Designing a minibinder against thioredoxin

The target is thioredoxin: MYLKELLSLHQQAFKQKVVQAFAEKHSMTMEQVLKSQGVVIDHYIHRKYKGVERAVSEITEFKRPVILNIRRDPCGEAVCMICERDQSNIEKLQRIYRDRIVFYDLYDSSPEGALYHIIHQGKGEKLLPLIAVIHNGAVKKYWSGRPVEVEEYREYLDLLV

The starting binder is: LRARAFRLADEYMDEYEEEMREERRRRGGYTVADDISDDNMDDIIESLSVMIPVYQKSYALLSQ

Modelled complex:
């Protein structure tokens, strides 16, 4: 599915949840919330999606295949053992593919790291790293929260280069 | 007009939200990337409740 479509679906669903929760807290209907607060709510959502919208735009503009790698910020409290193990495999891919693939690296602490939620929609605890193979703005495959061998990455990448 | 009013309110809200992010960071497990996660809905609605009057006041001042 295309990143732009995933983003639009996520943003629409998120807005609906925000409007619903606001309506419940204030004893209003969703229609009443949209009429009275819709402009401010739209602006709130715009502010929150600005980073991920920029990242989606940048990734979609690349003509080469993209490896998106979202991992835990090493300065954080939690250690991501899988991120550390998988970094060696990602470095091997860099040596194999060099300029034929774009390596797009993000920390989960950045606004752009919200791409995790766009790709892995709404299921439980955040499982890092998230690695996605993206080409022409379409997510071809992603993995989250498990080690992936170089050969498994190459099954997808060799079809695109 | 609206873009100008929102710019002023955005500057005010940026400081508020950064302070709230620091508090959430000290609790652990939260990152700014999670602002669009519905796991944080109570925090989202609290922030929106603060934001609404700030933006309404800014918009009213500029429309006079």
């Amino acid at each position: 599915m295309y990143l732009k479509e995933l983003l639009s679906l996520h943003q629409q669903a998120f807005k609906q949840k925000v409007v619903q929760a606001f309506a419940e807290k204030h004893s209003m209907t969703m229609e009443q919330v949209l009429k009275s607060q819709g402009v401010v709510i739209d602006h709130y959502i715009h502010r929150k999606y600005k980073g991920v919208e920029r990242a989606v735009s940048e990734i979609t503009e690349f003509k080469r295949p993209v490896i998106l790698n979202i991992r835990r910020d090493p300065c954080g409290e939690a250690v991501c053992m899988i991120c550390e193990r998988d970094q060696s495999n990602i470095e091997k891919l860099q040596r194999i593919y060099r300029d034929r693939i774009v390596f797009y690296d993000l920390y989960d602490s950045s606004p752009e790291g919200a791409l995790y939620h766009i790709i892995h929609q709404g299921k439980g605890e955040k499982l890092l790293p998230l690695i996605a193979v993206i080409h022409n703005g379409a997510v071809k495959k992603y993995w989250s929260g498990r080690p992936v061998e170089v050969e498994e990455y190459r099954e997808y990448l060799d079809l695109l280069v | 007009l609206r873009a100008r009013a929102f710019r002023l309110a955005d500057e005010y809200m940026d400081e508020y939200e950064e302070e709230m992010r620091e508090e959430r960071r000290r609790r652990g497990g939260y990152t700014v990337a999670d602002d669009i996660s519905d796991d944080n809905m109570d925090d989202i609605i609290e922030s929106l409740s603060v934001m609404i009057p700030v933006y309404q006041k800014s918009y009213a001042l500029l429309s006079q």

All structures and outcomes described here are computed predictions, not experimental measurements.

What does leucine in place of Ile52, in the binder's second helix, do? Predicted binding stays about the same. Leucine rests against the target's Phe22, Gln37 and Val40 just as isoleucine does, which suggests that this patch accepts either hydrophobic shape. The starting design remains the current lead.

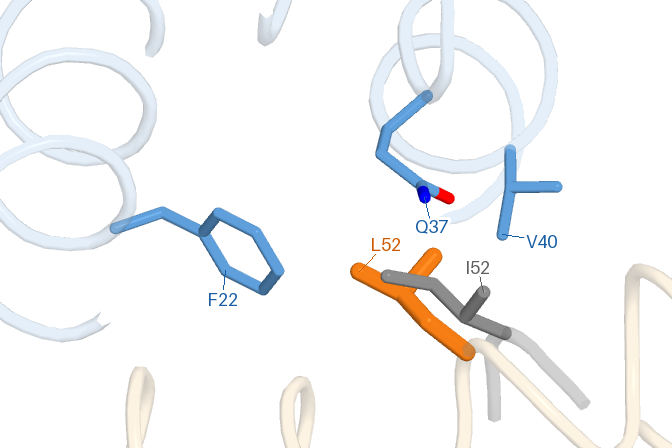
Leucine (orange) in place of the binder's Ile52 (gray), with target residues Phe22, Gln37 and Val40 in blue. These views use one predicted model apiece and draw its polar contacts as dashes; the description keeps to bonds found in a majority of the models.

How does lysine in place of Gln56, one turn further along, fare? It makes no real difference in silico. Glutamine only grazes the target's Gln37, whereas lysine hydrogen-bonds to it and to the backbone of Ser36. Contacts lost by the binder's Phe6 and Asp10 may offset these bonds, and the swap is not kept.

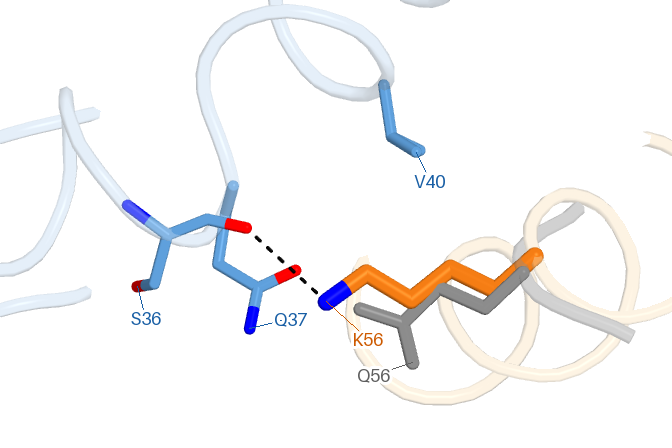
Lysine in place of Gln56, with target residues Ser36, Gln37 and Val40.

What follows from histidine in place of Arg25, in the binder's first helix? The predicted effect is neutral. Neither side chain makes lasting contact with the target, so the current lead stands.

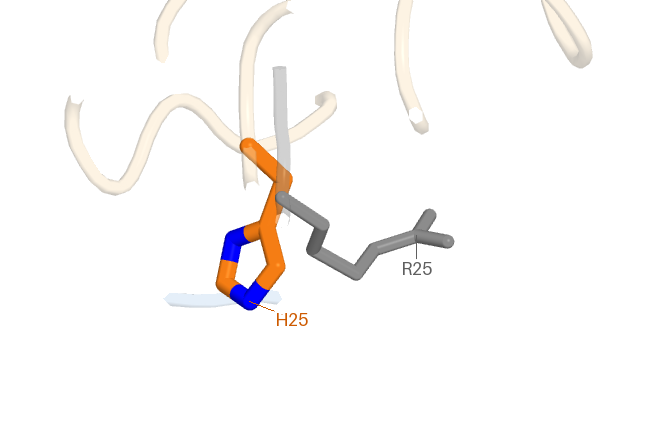
Histidine in place of Arg25, with no target residue near enough to draw.

What about valine in place of Glu15, also in the first helix? This variant outperforms the current lead in silico. Neither residue engages the target consistently. Elsewhere, the binder's Phe6 gains contact with target Val40, while its Tyr55 loses target His43. These shifts do not clearly explain the gain, but Val15 is carried forward.

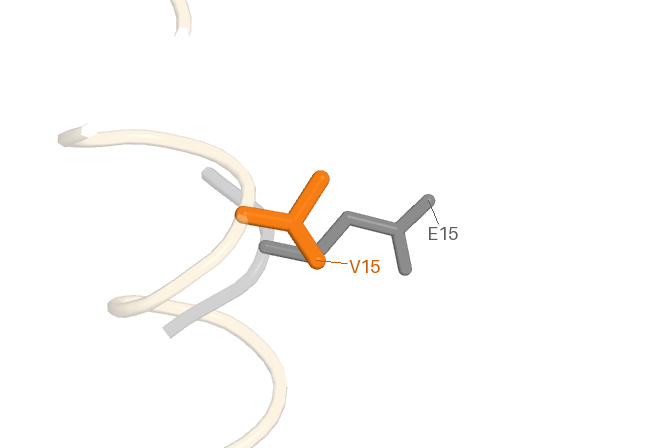
Valine in place of Glu15, with no target residue near enough to draw.

What happens with serine in place of Glu17 in the first helix, plus threonine in place of both Val32 and Ser37 in the binder's loop? Predicted binding is much weaker. Short, neutral serine gives up salt bridges to the target's Arg47 and Lys48, and Thr32 only skims the target's Ser110 and Pro111, where valine sits snugly. Thr37 keeps the contact with target His117. Either loss could matter, and all three swaps are dropped.

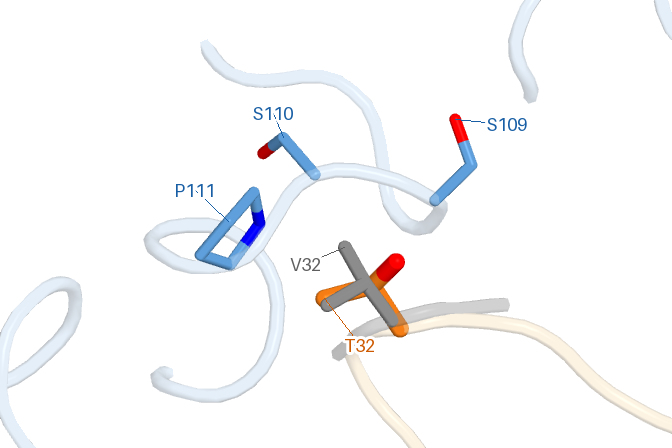
Threonine in place of Val32, with target residues Ser109, Ser110 and Pro111.

How does the binder respond to glutamate in place of Asp34 in the loop, with arginine in place of both Met41 and Ile45 in the second helix? It becomes a far poorer predicted binder, with no reliable placement on the target. In the current lead, which stays, Asp34 bonds to the target's His117 and Lys126, while Met41 and Ile45 together cover the target's Lys17, Val18, Ala21 and Phe22. Arginines plausibly suit that largely hydrophobic patch badly, though their effect is not isolated.

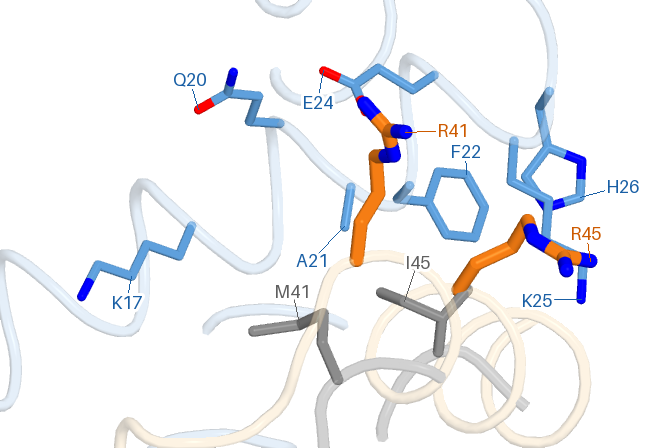
Arginine in place of Met41 and Ile45, laid onto the earlier design's pose, with target residues including Lys17, Ala21, Phe22 and Lys25.

What comes of glutamine in place of Arg2 in the first helix, glutamate in place of Asp35 in the loop, and glutamate in place of Asp42 in the second helix? Predicted binding is stronger. Glu35 keeps the salt bridge to target Lys48 with less packing, Gln2 loosens the contact with target Val39, and position 42 still has no steady partner. The binder's Met51 also reaches target Arg47. No single cause stands out, and all three swaps enter the current lead.

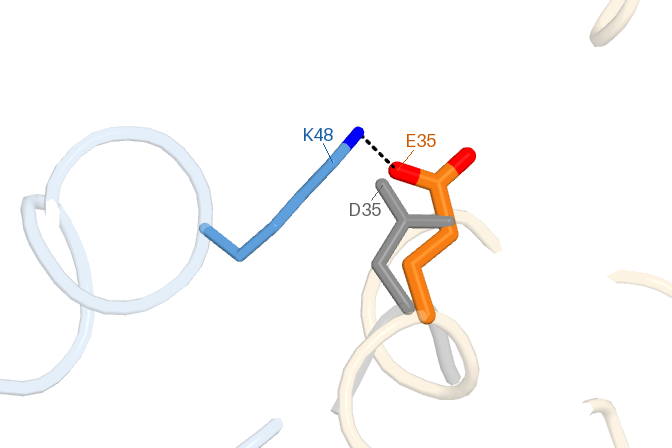
Glutamate in place of Asp35, with target residue Lys48.

What is the effect of leucine in place of Glu17 in the first helix, with valine in place of Ile44 and phenylalanine in place of Leu48 in the second? The predicted effect is strongly negative. Leu17 cannot form salt bridges with the target's Arg47 and Lys48, and the smaller Val44 keeps target Phe14 but loses target Tyr44. Phe48 adds the target's Val18 and Val40 to its neighbours, yet that wider contact does not rescue the combination, which is discarded.

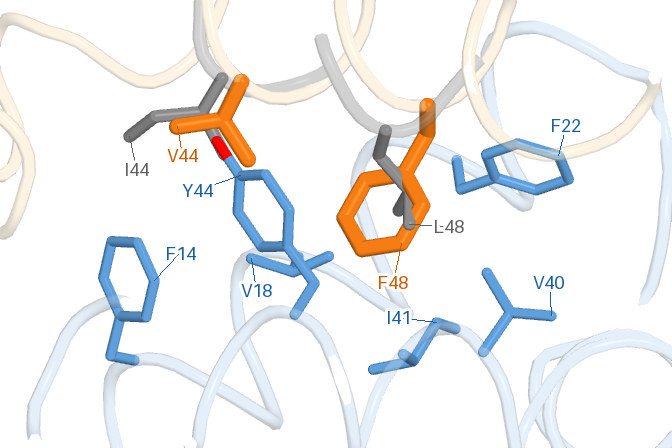
Phenylalanine in place of Leu48 and valine in place of Ile44, with target residues Phe14, Val18, Phe22, Val40, Ile41 and Tyr44.

How do alanine in place of Val32 and aspartate in place of Glu35 in the loop, with glutamine in place of Met51 in the second helix, perform? They underperform by a wide margin in silico. Methionine spans the target's Val40, His43, Tyr44 and Arg47, while polar glutamine keeps only Tyr44 and a hydrogen bond to Arg47. Ala32 hardly reaches the target, and Asp35 retains the salt bridge to target Lys48. Lost hydrophobic packing is a likely cause, and the current lead is unchanged.

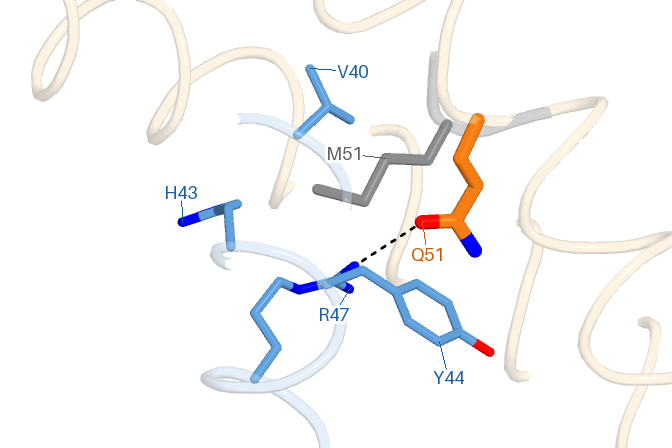
Glutamine in place of Met51, with target residues Val40, His43, Tyr44 and Arg47.

What about asparagine in place of Phe6 in the first helix, with histidine in place of Asp34 and serine in place of Asp39 in the loop? The result is a much poorer predicted binder. Asn6 keeps target His43 but loses Val39 and Val40, and His34 gives up the hydrogen bond to target His117 and the salt bridge to Lys126. Binder position 39 is marginal either way, so the other two swaps look more responsible. None is kept.

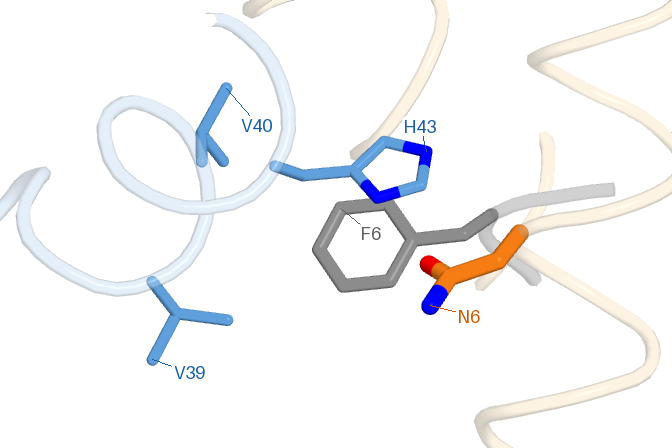
Asparagine in place of Phe6, with target residues Val39, Val40 and His43.

What happens with glutamine in place of Ala33 and tryptophan in place of Ile36 in the loop, plus glutamate in place of Met41 in the second helix? Predicted binding is far weaker, and the binder shifts on the target. Gln33 trades packing against the target's Gly113 and Ala114 for a backbone hydrogen bond with Asp108. Trp36 additionally reaches the target's Val52 and Ile118, while Glu41 loses the target's Val18 and Ala21. Loop bulk and lost helix packing may both contribute, and the set is dropped.

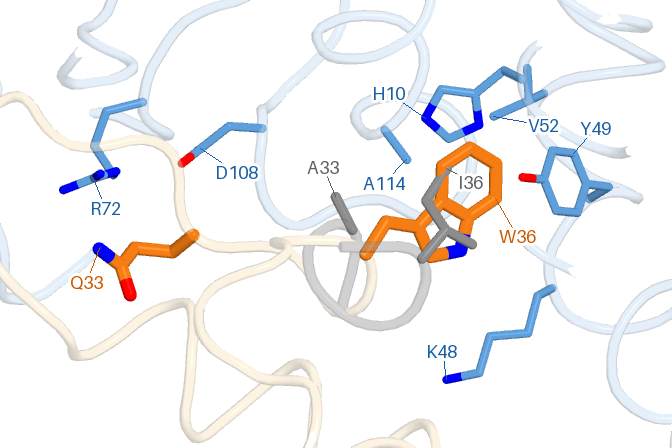
Tryptophan in place of Ile36 and glutamine in place of Ala33, with target residues including His10, Tyr49, Asp108 and Ala114.

How does histidine in place of Phe6, in the first helix, do alone? It underperforms in silico and is not kept. Phenylalanine lies across the target's Val39, Val40 and His43, whereas histidine finds no stable contact. As with asparagine, a smaller, more polar side chain seems a poor match for the two valines.

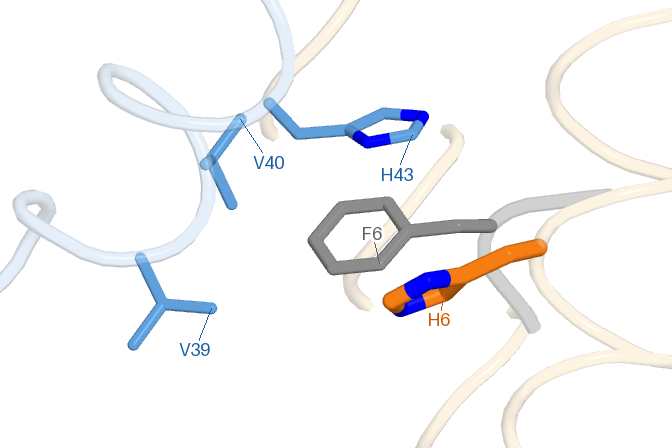
Histidine in place of Phe6, with target residues Val39, Val40 and His43.

What does tyrosine in place of Ile36, in the loop, bring? The predicted effect is large and negative. Isoleucine nestles among the target's His10, Lys48, Tyr49, Ala114 and His117. Tyrosine exchanges His117 for Phe14 and hydrogen-bonds to the Lys48 backbone, but the binder's Glu17 loses its bridge to Lys48 and its Thr31 loses a hydrogen bond to target Asp108. The tryptophan variant shares these two losses, suggesting that large rings here disturb other contacts. Ile36 stays.

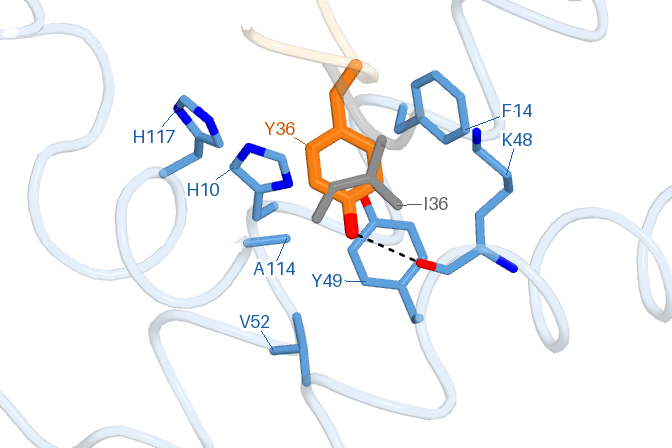
Tyrosine in place of Ile36, with target residues including His10, Phe14, Lys48, Tyr49 and His117.

And leucine in place of Glu35, next door in the loop? Predicted binding is weaker. Leucine can lean against target Lys48 but cannot pair with its charge, as both glutamate and aspartate do. That salt bridge probably matters, and the current lead keeps Glu35.

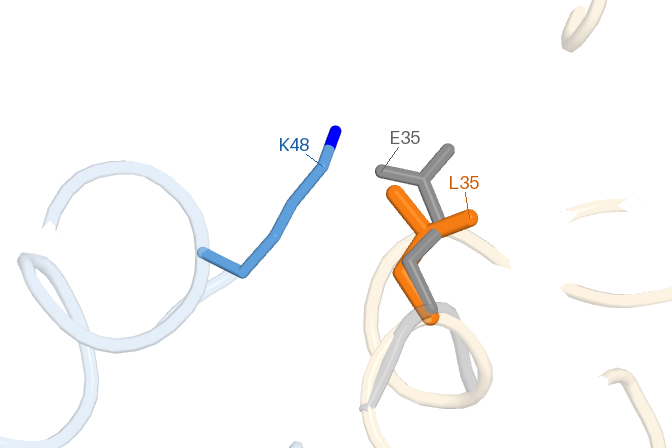
Leucine in place of Glu35, with target residue Lys48.

What results from leucine in place of Ile36 in the loop, with glycine in place of Ser47 and phenylalanine in place of Met51 in the second helix? The variant roughly matches the current lead in silico, without replacing it. Leu36 occupies the same pocket, exchanging the target's His10 and His117 for Phe14 and Val52. Phe51 keeps methionine's partners, while Gly47 loosens the contact with target Tyr44. Both hydrophobic replacements appear tolerated, although opposing effects could be cancelling.

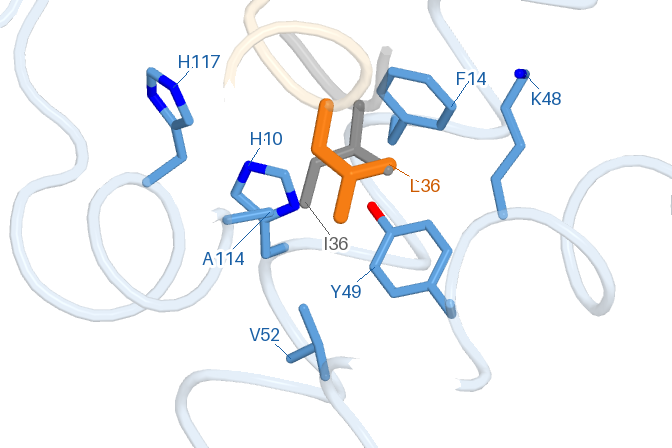
Leucine in place of Ile36, with target residues including His10, Phe14, Tyr49, Val52 and His117.

How does glutamate in place of Ser49, in the second helix, fare? It gives a better predicted binder. Serine only brushes the target's Phe22 and His26. Glutamate lies along the target's Lys25 and His26, forming a salt bridge with the first and a hydrogen bond with the second. Its reach and charge likely explain the gain, and Glu49 joins the current lead.

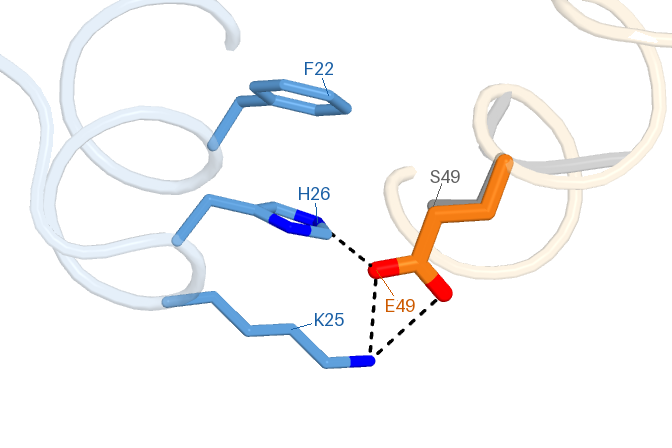
Glutamate in place of Ser49, with target residues Phe22, Lys25 and His26.

What comes of aspartate in place of Val32 and leucine in place of Ile36 in the loop, with aspartate in place of Glu49 in the second helix? The predicted effect is negative. Asp32 brings a charge against the target's Ser109, Ser110 and Pro111, and Leu36 again loses the target's His10 and His117. The shorter Asp49 keeps its bonds to the target's Lys25 and His26 but loses the packing. This trial cannot separate the three swaps, and none is adopted.

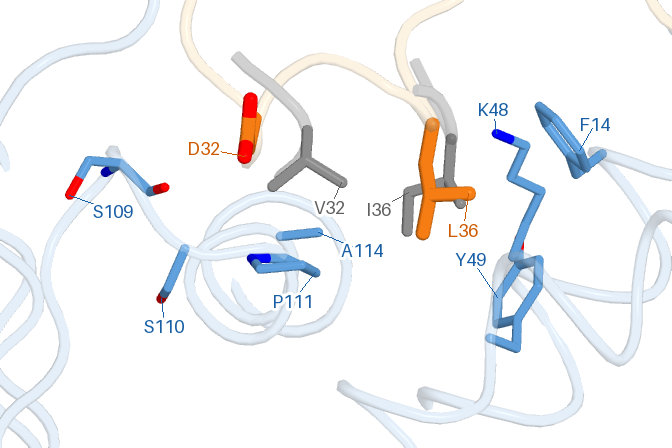
Leucine in place of Ile36 and aspartate in place of Val32, with target residues including Phe14, Tyr49, Ser110 and Pro111.

What does glutamine in place of Asp10, in the first helix, do? Predicted binding is much weaker. Glutamine still hydrogen-bonds to target His43 and touches target Arg47, but the salt bridge to Arg47 disappears, as does that arginine's contact with the binder's Met51. The negative charge appears to be what counts, and Asp10 stays.

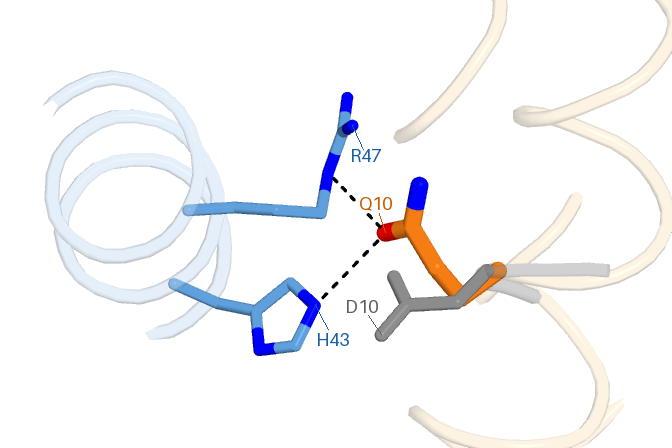
Glutamine in place of Asp10, with target residues His43 and Arg47.

What about tyrosine in place of Asp34, in the loop? This variant underperforms in silico and is set aside. Tyrosine settles against the target's Ser110 and Pro111, giving up aspartate's hydrogen bond to target His117 and salt bridge to Lys126. The new packing apparently cannot replace those polar links.

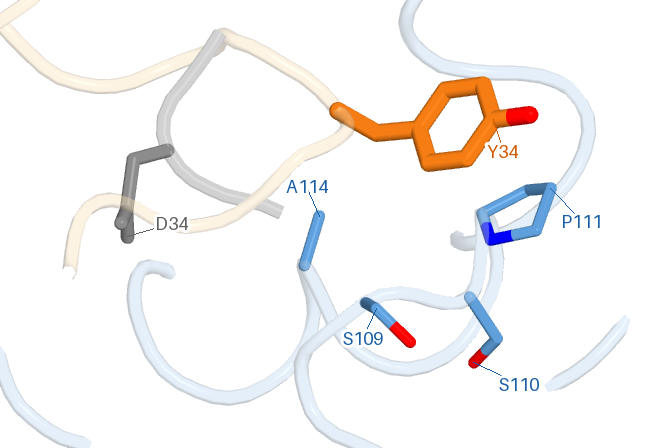
Tyrosine in place of Asp34, with the old binder laid onto the new pose beside target residues Ser109, Ser110, Pro111 and Ala114.

The best design overall carries Gln2, Val15, Glu35, Glu42 and Glu49. It is a far better predicted binder than the start, and its interface is modelled with confidence.

Its sequence is: LQARAFRLADEYMDVYEEEMREERRRRGGYTVADEISDDNMEDIIESLEVMIPVYQKSYALLSQ

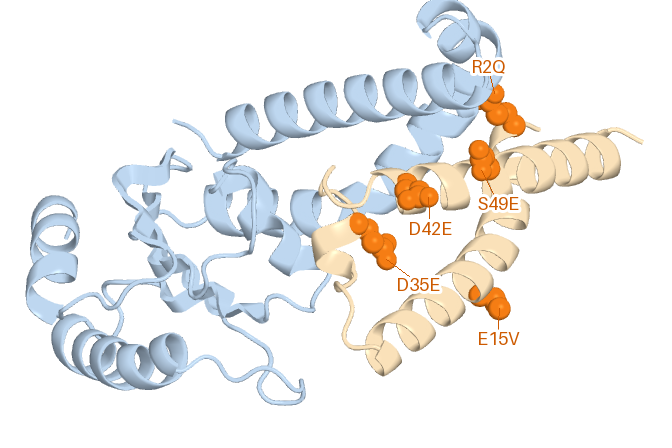
The final complex, with the target pale blue, the binder pale orange and the side chains that differ from the start as orange spheres.

The predictions favor a binder that meets this target's basic residues with acids. Single swaps support Asp10 facing target Arg47, Asp34 facing target His117 and Lys126, an acid at position 35 facing target Lys48, and Glu49 facing target Lys25 and His26. The binder's Glu17 also looks useful, although it is only changed alongside other residues.

They also favor hydrophobic side chains on the target's nonpolar patches: Phe6 over the target's Val39 and Val40, and a medium-sized aliphatic residue such as Ile36 in the pocket by target Tyr49 and Ala114. In the second helix, the binder's Met41, Ile44, Ile45, Leu48, Met51 and Ile52 form the packing face, with leucine apparently acceptable at 52 and phenylalanine at 51. The changes to avoid are neutralizing the paired acids, making position 6 polar and putting a large ring at 36. On the less direct evidence of combined swaps, the predictions also disfavor charged or polar residues at binder positions 32, 41, 45 and 51.